The target is a methylphosphotriester-DNA--protein-cysteine methyltransferase family protein from Chengkuizengella, or possibly one domain of it.

Target sequence: MMETSYWDAIINNDKSFDGVFFYAVKSTGIFCRPSCKSKIPIQKNVHIYKTAVEAERNGFRSCKRCCPTDRSWVDSSEEISNKAIFIIKQNFQDEVQLNQIAAAIAIDPYHLLRTFKKHTGKTPLEYLQEVRLTKAREALLDTNQTITEIALNHGFNSTAYFSTVFKKSTGYSPSKFRKKIFSSVN

Starting minibinder: MPVMQAFVEQFDRTAALIRQIPGAGELRRELLRLLRRALRAGDAELRRVLRELRRFHRRVRRAWRRAQ

Structure prediction before any mutation:
């Protein structure tokens, strides 16, 4: 008979039991930690192992969602969003499309879109524009680049479009924003 | 009105007062730290920085009155 506390930990995603035991699901061939956010299994399909090595010796593989042998496990939706944010911040100067981000993470573009928006409140491309505009604000203060150079160096194909979205975001054109900040600092 | 616009307007007013206070180097340095935080901030943090700037402005206004 499975311990009642182990089954209760599984159905309640009880993180305090992580590292105490692992559960293996016969129908999927996967073993998980108790806090795994995957679909809760049918109890009769579950085997309990005290170690990951035991589960592996019995033919089960580690769950990719909960990574039961990795103590730094994070929620898969948060991990997807963080990976997407990293890609956006590393590539904001270049053309970036939803399918390219999704391919880099090896997930479906619709899954990325829904997950990212749920987690951040924005689509990946809306987030990209926010990064570009934030970096442009810094560059306006920190460099002597022309407005055209800043637009191009921040992934905007048109200085006119850059100026329009920058003014919508800040209330000032790029040149007026720069002038106002410099006059106030000095 | 965008939050950044409100920030810049308040920043400008505060800087103008600081320029009128003799020996206000410490106030000027604090204002510049708020500016740097604002330039790097997303909307949620920017709202927090704006609230801090408004509180700081009241301190600067008090110091300015004492210098008159």
């Amino acid at each position: 008979m499975m311990e009642t506390s182990y089954w209760d930990a599984i159905i309640n995603n009880d993180k305090s039991f992580d590292g105490v035991f692992f559960y293996a699901v016969k129908s999927t061939g996967i073993f998980c930690r108790p806090s795994c956010k995957s679909k809760i299994p049918i109890q009769k399909n579950v085997h309990i192992y005290k170690t990951a090595v035991e589960a592996e010796r019995n033919g089960f593989r580690s769950c990719k969602r909960c990574c039961p042998t990795d103590r730094s496990w994070v929620d898969s939706s948060e991990e997807i969003s963080n990976k997407a944010i990293f890609i956006i911040k590393q590539n904001f100067q270049d053309e970036v499309q939803l399918n390219q981000i999704a391919a880099a993470i090896a997930i479906d573009p619709y899954h990325l879109l829904r997950t990212f928006k749920k987690h951040t409140g924005k689509t990946p491309l809306e987030y990209l524009q926010e990064v570009r505009l934030t970096k442009a604000r810094e560059a306006l203060l920190d460099t002597n680049q022309t407005i055209t150079e800043i637009a191009l160096n921040h992934g905007f194909n048109s200085t006119a479009y850059f100026s329009t979205v920058f003014k919508k975001s800040t209330g000032y054109s790029p040149s007026k924003f720069r002038k106002k900040i410099f006059s106030s600092v000095n | 009105m965008p939050v950044m616009q409100a920030f810049v307007e308040q920043f400008d007013r505060t800087a103008a007062l600081i320029r009128q206070i003799p020996g206000a180097g410490e106030l000027r340095r604090e204002l510049l730290r708020l500016l740097r935080r604002a330039l790097r901030a997303g909307d949620a943090e920017l709202r927090r920085v704006l609230r801090e700037l408004r509180r700081f402005h009241r301190r600067v206004r008090r110091a300015w009155r004492r210098a008159q």

Every structure and binding outcome here is computed, and none has been measured.

Round 1 changes the binder's alanine 15 to glycine and leucine 39 to phenylalanine. Computed binding goes down. Ala15 rests against target Ser184, while Leu39 packs on target Leu141 and Phe177 and hydrogen-bonds through its backbone to Arg137. The variant has no reliable pose to compare. Glycine may loosen the first helix, or the ring may fit poorly.

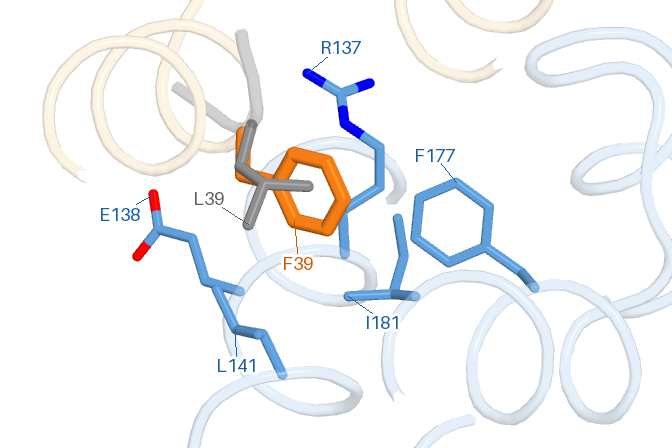
Leucine 39 to phenylalanine near Arg137, Leu141 and Phe177, with the old side chain gray, the new one orange and target residues blue. These views use one predicted model apiece and draw its polar contacts as dashes; a bond that most other predictions lack is treated as absent in the text.

In round 2, alanine 41 to tryptophan is predicted to be deleterious. This loop residue keeps its backbone hydrogen bond to target Arg137 and the large ring finds no new partner, so the contacts leave the decline unexplained.

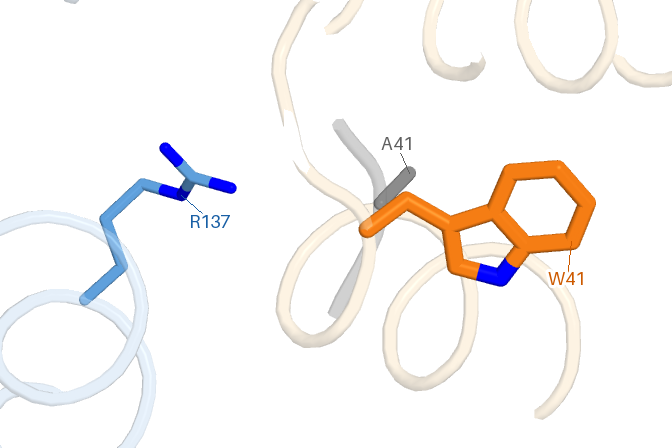
Alanine 41 to tryptophan beside target Arg137.

Round 3 tries valine 8 to arginine, and predicted affinity is far lower. Val8, on the first helix, nestles among target Tyr172, Phe177, Lys180 and Ile181. With arginine, the model cannot place the binder confidently. A long, charged side chain probably suits this greasy patch badly, especially beside a lysine.

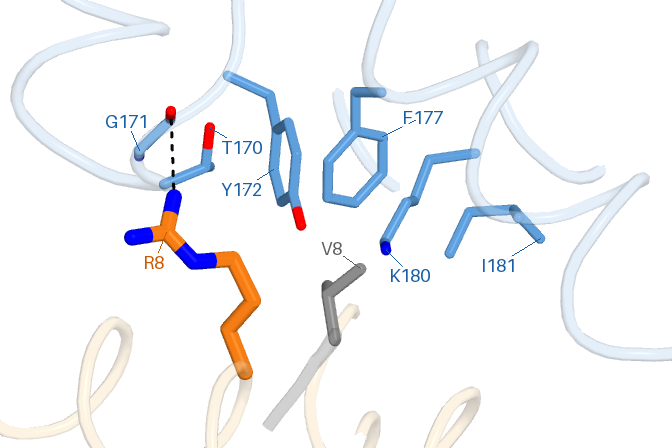
Valine 8 to arginine among target Tyr172, Phe177, Lys180 and Ile181.

Round 4 pairs leucine 17 to threonine with arginine 19 to lysine. Computed binding goes up. Neither residue at position 17 makes steady contact with the target. Arg19 only grazes target Ser183, Ser184 and Asn186, whereas Lys19 hydrogen-bonds to the backbone of Ser183. That bond is a plausible cause, though the mutations are not tested apart. Both enter the incumbent, the best design so far.

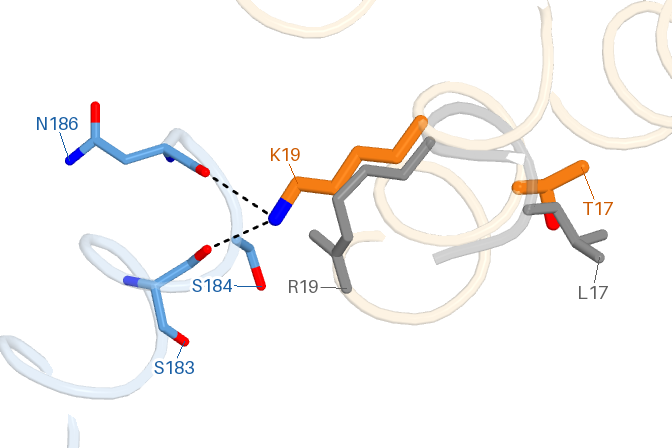
Arginine 19 to lysine and leucine 17 to threonine, with target Ser183, Ser184 and Asn186.

Arginine 28 to tyrosine and alanine 41 to histidine, in round 5, are predicted to be strongly deleterious. Tyr28 keeps the hydrogen bond to target Val185's backbone, adds one to Ser184 and packs on Val185. His41 retains the backbone bond to target Arg137. Elsewhere, binder Asp12 gains packing on Lys180, while Ala15 loses Ser184. Little here accounts for so large a fall.

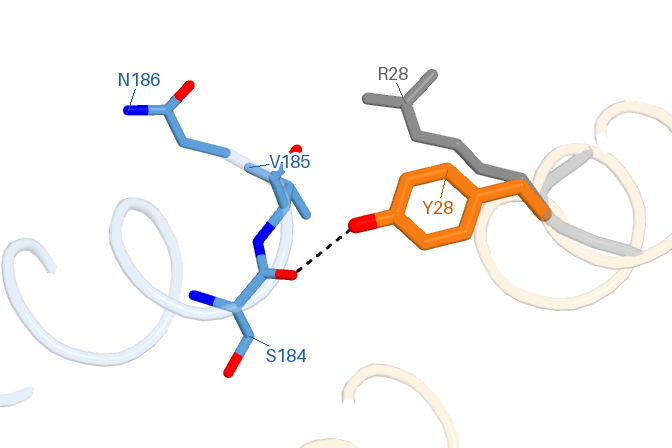
Arginine 28 to tyrosine near target Ser184, Val185 and Asn186.

Round 6 turns proline 2 to lysine, and predicted affinity is lower. Pro2 lies against target Ser169 and Thr170. Lysine keeps Thr170 and trades Ser169 for packing and a hydrogen bond to the backbone of Lys168. Proline's compact, rigid ring may be worth more than the new bond.

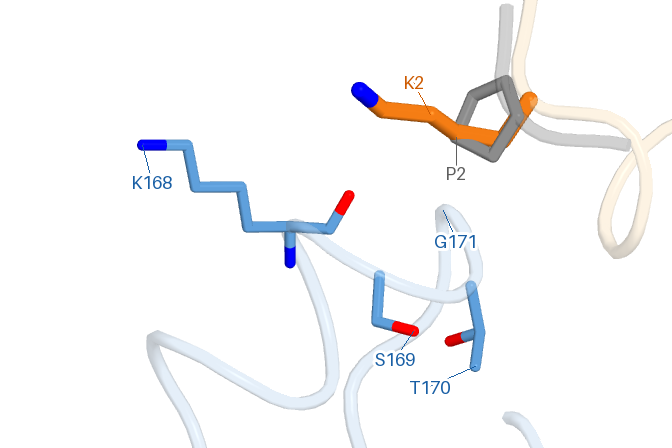
Proline 2 to lysine beside target Lys168, Ser169 and Thr170.

With leucine 35 to tyrosine and alanine 38 to glutamate in round 7, computed binding goes down sharply. On the second helix, Leu35 packs against target Ile181 and Ala38 offers its backbone to Arg137. No dependable pose emerges for the variant. The bulkier ring or the added charge could be responsible.

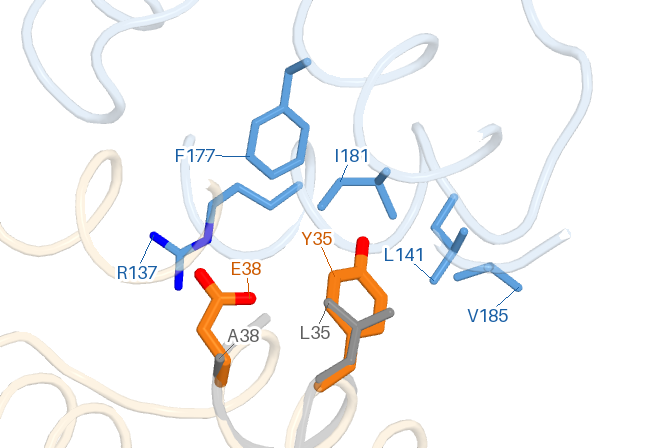
Leucine 35 to tyrosine and alanine 38 to glutamate, laid onto the earlier design's pose near target Arg137 and Ile181.

Round 8 combines proline 2 to alanine with arginine 40 to threonine, and predicted affinity is lower. Ala2 touches target Thr170 but loses Ser169, as lysine did. Thr40 still packs on target Glu138, though it removes a positive charge near that acid. Either mutation might contribute.

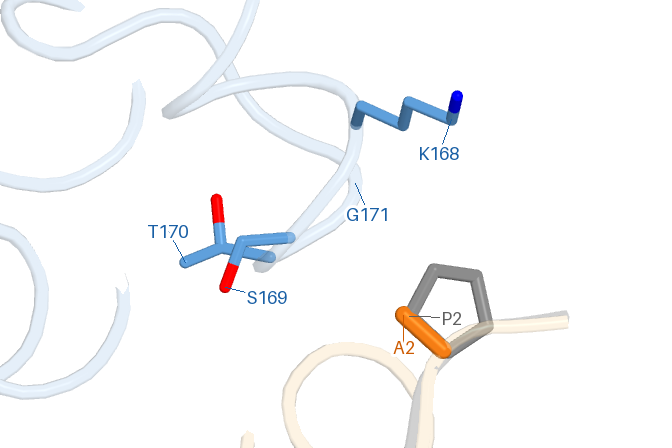
Proline 2 to alanine near target Ser169 and Thr170.

In round 9, methionine 4 to phenylalanine is predicted to be highly deleterious. Met4 fits among target Arg137, Thr170 and Phe177, and its replacement leaves the binding pose uncertain. Both side chains are hydrophobic, so shape is the likely issue: methionine can bend where a flat ring cannot.

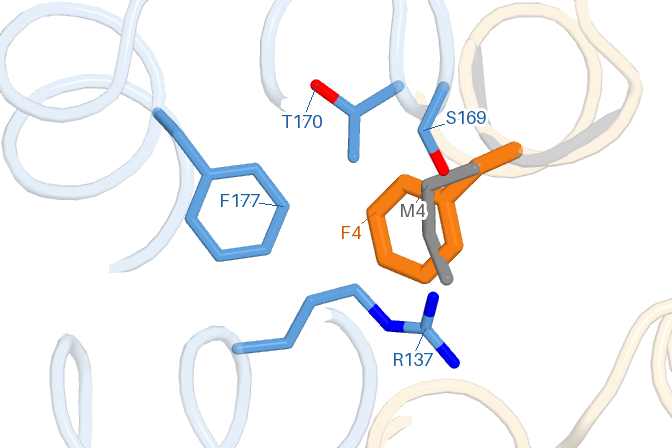
Methionine 4 to phenylalanine among target Arg137, Thr170 and Phe177.

Round 10 brings methionine 4 to arginine and glutamate 9 to tyrosine. Computed binding goes down steeply, without a trustworthy pose. Glu9 only brushes target Tyr172, so suspicion falls more on Arg4, which would bring a positive charge up to target Arg137. The pair cannot settle that.

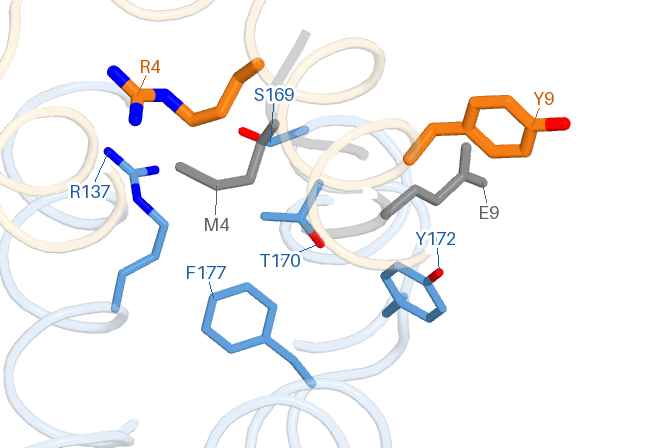
Methionine 4 to arginine and glutamate 9 to tyrosine, with target Arg137, Tyr172 and Phe177.

After alanine 38 to valine and leucine 39 to glutamine in round 11, predicted affinity is much lower. Both original residues bond to target Arg137 through their backbones, and Leu39 also packs on Arg137, Leu141 and Phe177. The variant is not confidently docked. A polar amide may cover that hydrophobic surface poorly, although valine's part is unknown.

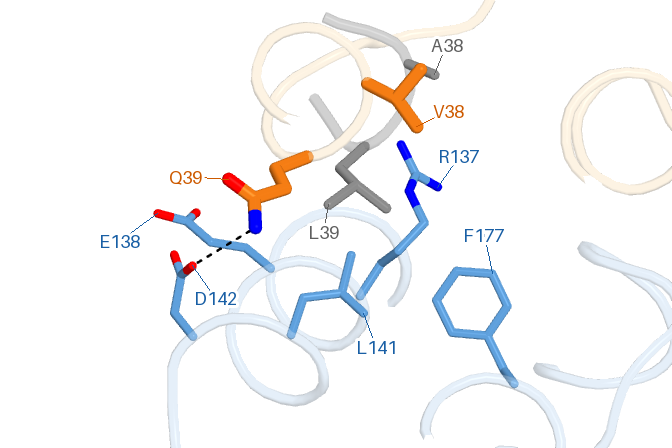
Leucine 39 to glutamine and alanine 38 to valine near target Arg137, Leu141 and Phe177.

Round 12 makes arginine 13 to glutamate and alanine 38 to isoleucine, which together are predicted to be beneficial. Position 13 has no steady target contact before or after, and Ile38 simply preserves the backbone bond to target Arg137. The visible gain is on the third helix, where binder Asp43 forms a salt bridge with target Lys122 and packs on Glu130. The effect may therefore be indirect. Both mutations join the incumbent.

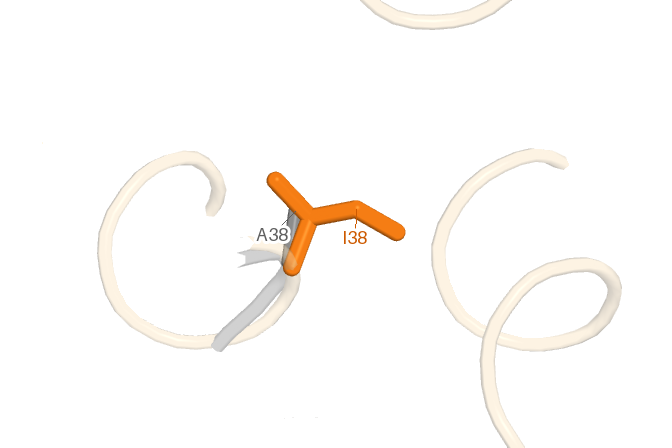
Alanine 38 to isoleucine, with no target residue close enough to be drawn.

In round 13, methionine 4 to histidine comes with aspartate 43 to tyrosine. Computed binding goes down a long way, and the pose is unresolved. Histidine puts a polar ring where Met4 meets target Arg137, Thr170 and Phe177. Tyrosine would relieve Asp43's like-charge approach to target Glu130, but cannot make its salt bridge with Lys122. Either could be costly.

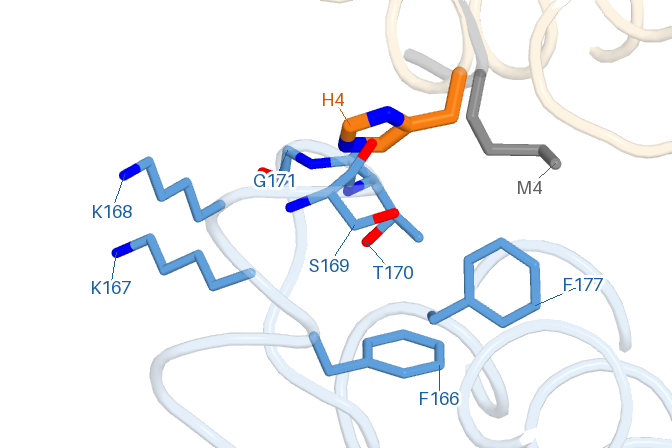
Methionine 4 to histidine, laid onto the earlier design's pose near target Ser169, Thr170 and Phe177.

Round 14 changes glutamine 5 to asparagine and valine 8 to asparagine. Predicted affinity is far lower. Gln5 shares a backbone hydrogen bond with target Thr170 and packs on Gly171 and Tyr172, while Val8 contacts Tyr172, Lys180 and Ile181. The variant yields no credible pose. As with arginine, polarity at position 8 is a likely problem, and asparagine is also a poor helix former.

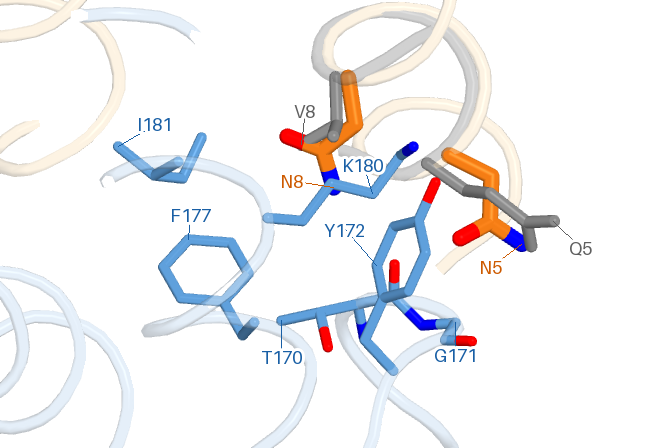
Valine 8 and glutamine 5 to asparagine, laid onto the earlier design's pose near target Thr170, Tyr172 and Ile181.

Round 15 takes aspartate 12 to valine, and computed binding goes up. Asp12 hydrogen-bonds to target Ser184, whereas Val12 only skims Lys180 and Ser184. Nearby, however, binder Phe11 gains packing on Ile181, and Lys19 picks up hydrogen bonds to the backbones of Ser183 and Ser184. Removing the acid may let the first helix settle more closely. Val12 is carried forward.

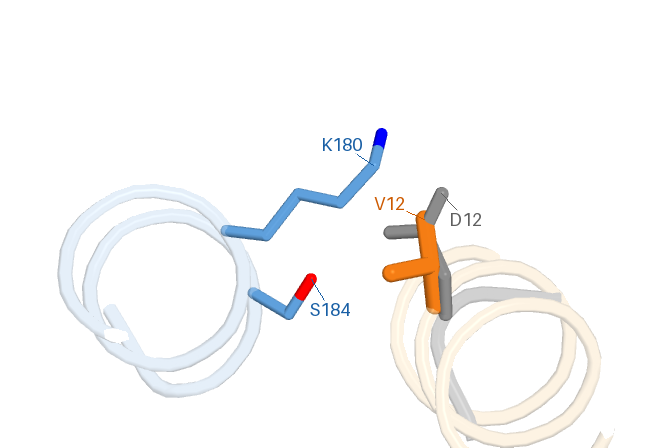
Aspartate 12 to valine beside target Lys180 and Ser184.

Round 16 tests leucine 39 to phenylalanine alone. It is predicted to be strongly deleterious. The ring keeps target Leu141 but shifts toward Glu138 and Asp142, giving up Phe177 and both the packing and backbone bond with Arg137. Binder Arg36 loses its salt bridge to Asp142, and Asp43 loses its links to Lys122 and the hydrogen bond to Glu130. The ring seems too bulky for leucine's seat, which may also help explain round 1.

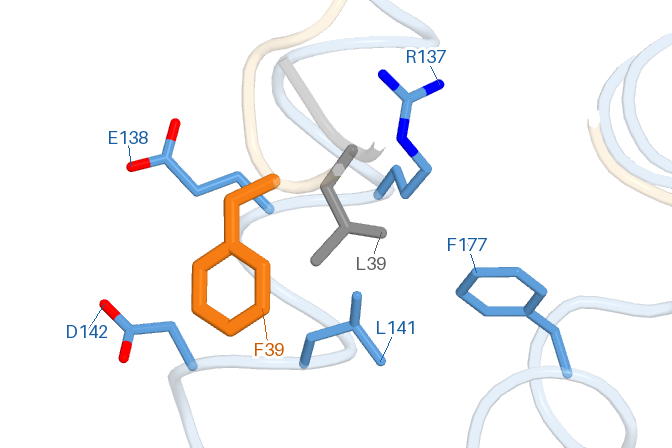
Leucine 39 to phenylalanine among target Arg137, Glu138, Leu141, Asp142 and Phe177.

For proline 2 to tyrosine with alanine 15 to tyrosine, in round 17, predicted affinity is lower. Tyr2 keeps target Thr170 but swaps Ser169 for Gly171, and Tyr15 reaches Val185 as well as Ser184. Meanwhile, binder Phe11 loses Ile181 and Ser184, and Lys19 loses its bond to Ser183. The added bulk perhaps props the helix away from the target.

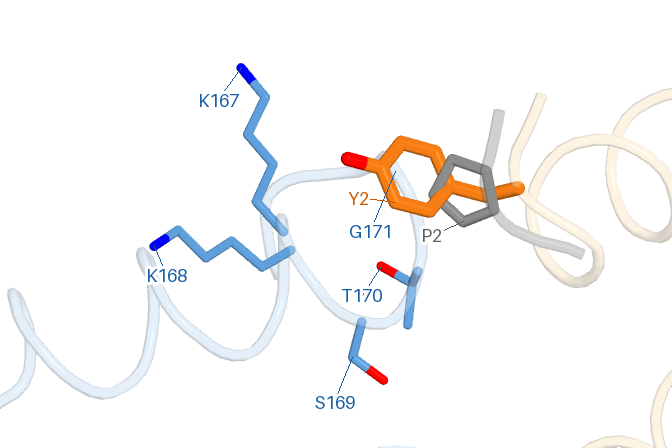
Proline 2 to tyrosine near target Ser169, Thr170 and Gly171.

Round 18 changes glutamine 5 to glycine and isoleucine 38 to alanine, a pair predicted to be neutral. Gly5 loses the packing on target Gly171 and Tyr172, but the backbone bonds to Thr170 and, from position 38, to Arg137 survive. Binder Pro2 gains Gly171, while Val8 loses Ile181, Lys19 its bond to Ser184, and Asp43 its bond to Glu130. Positions 5 and 38 appear to work mainly through their backbones. The incumbent stays.

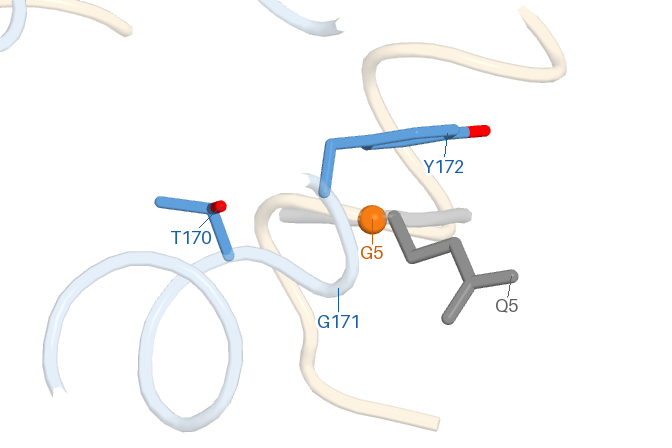
Glutamine 5 to glycine beside target Thr170, Gly171 and Tyr172.

The best design overall comes from round 15 and carries Val12, Glu13, Thr17, Lys19 and Ile38. Its modelled interface is confident, and its predicted affinity is far higher than the starting design's.

Final minibinder: MPVMQAFVEQFVETAATIKQIPGAGELRRELLRLLRRILRAGDAELRRVLRELRRFHRRVRRAWRRAQ

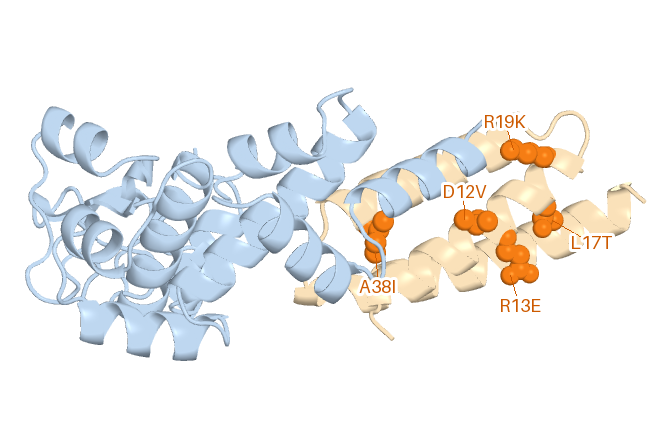
The final complex, with the target pale blue, the binder pale orange and side chains that differ from the start as orange spheres.

For this target, the predictions favor close-fitting, nonaromatic hydrophobic side chains at binder positions 4, 8 and 39. Methionine, valine and leucine there share target Phe177 and cover neighboring Arg137, Leu141, Thr170, Tyr172 and Ile181. Binder Phe11, Leu32 and Leu35 extend the packing across target Ile181 and Val185. At the edges, the preferred designs have proline at 2, valine over aspartate at 12, and alanine at 15 and 41.

The favored polar contacts run from binder Lys19 and Arg28 to the backbone of the target's tail, from Arg36 to Asp142, and from Asp43 to Lys122. Backbone bonds tie binder position 5 to target Thr170, and positions 38, 39 and 41 to Arg137, with some apparent freedom of side chain at 5 and 38. The predictions argue against aromatic rings at 4, 39 and 41, against charged or polar residues in the hydrophobic center, and against accepting a mutation merely because it adds a contact.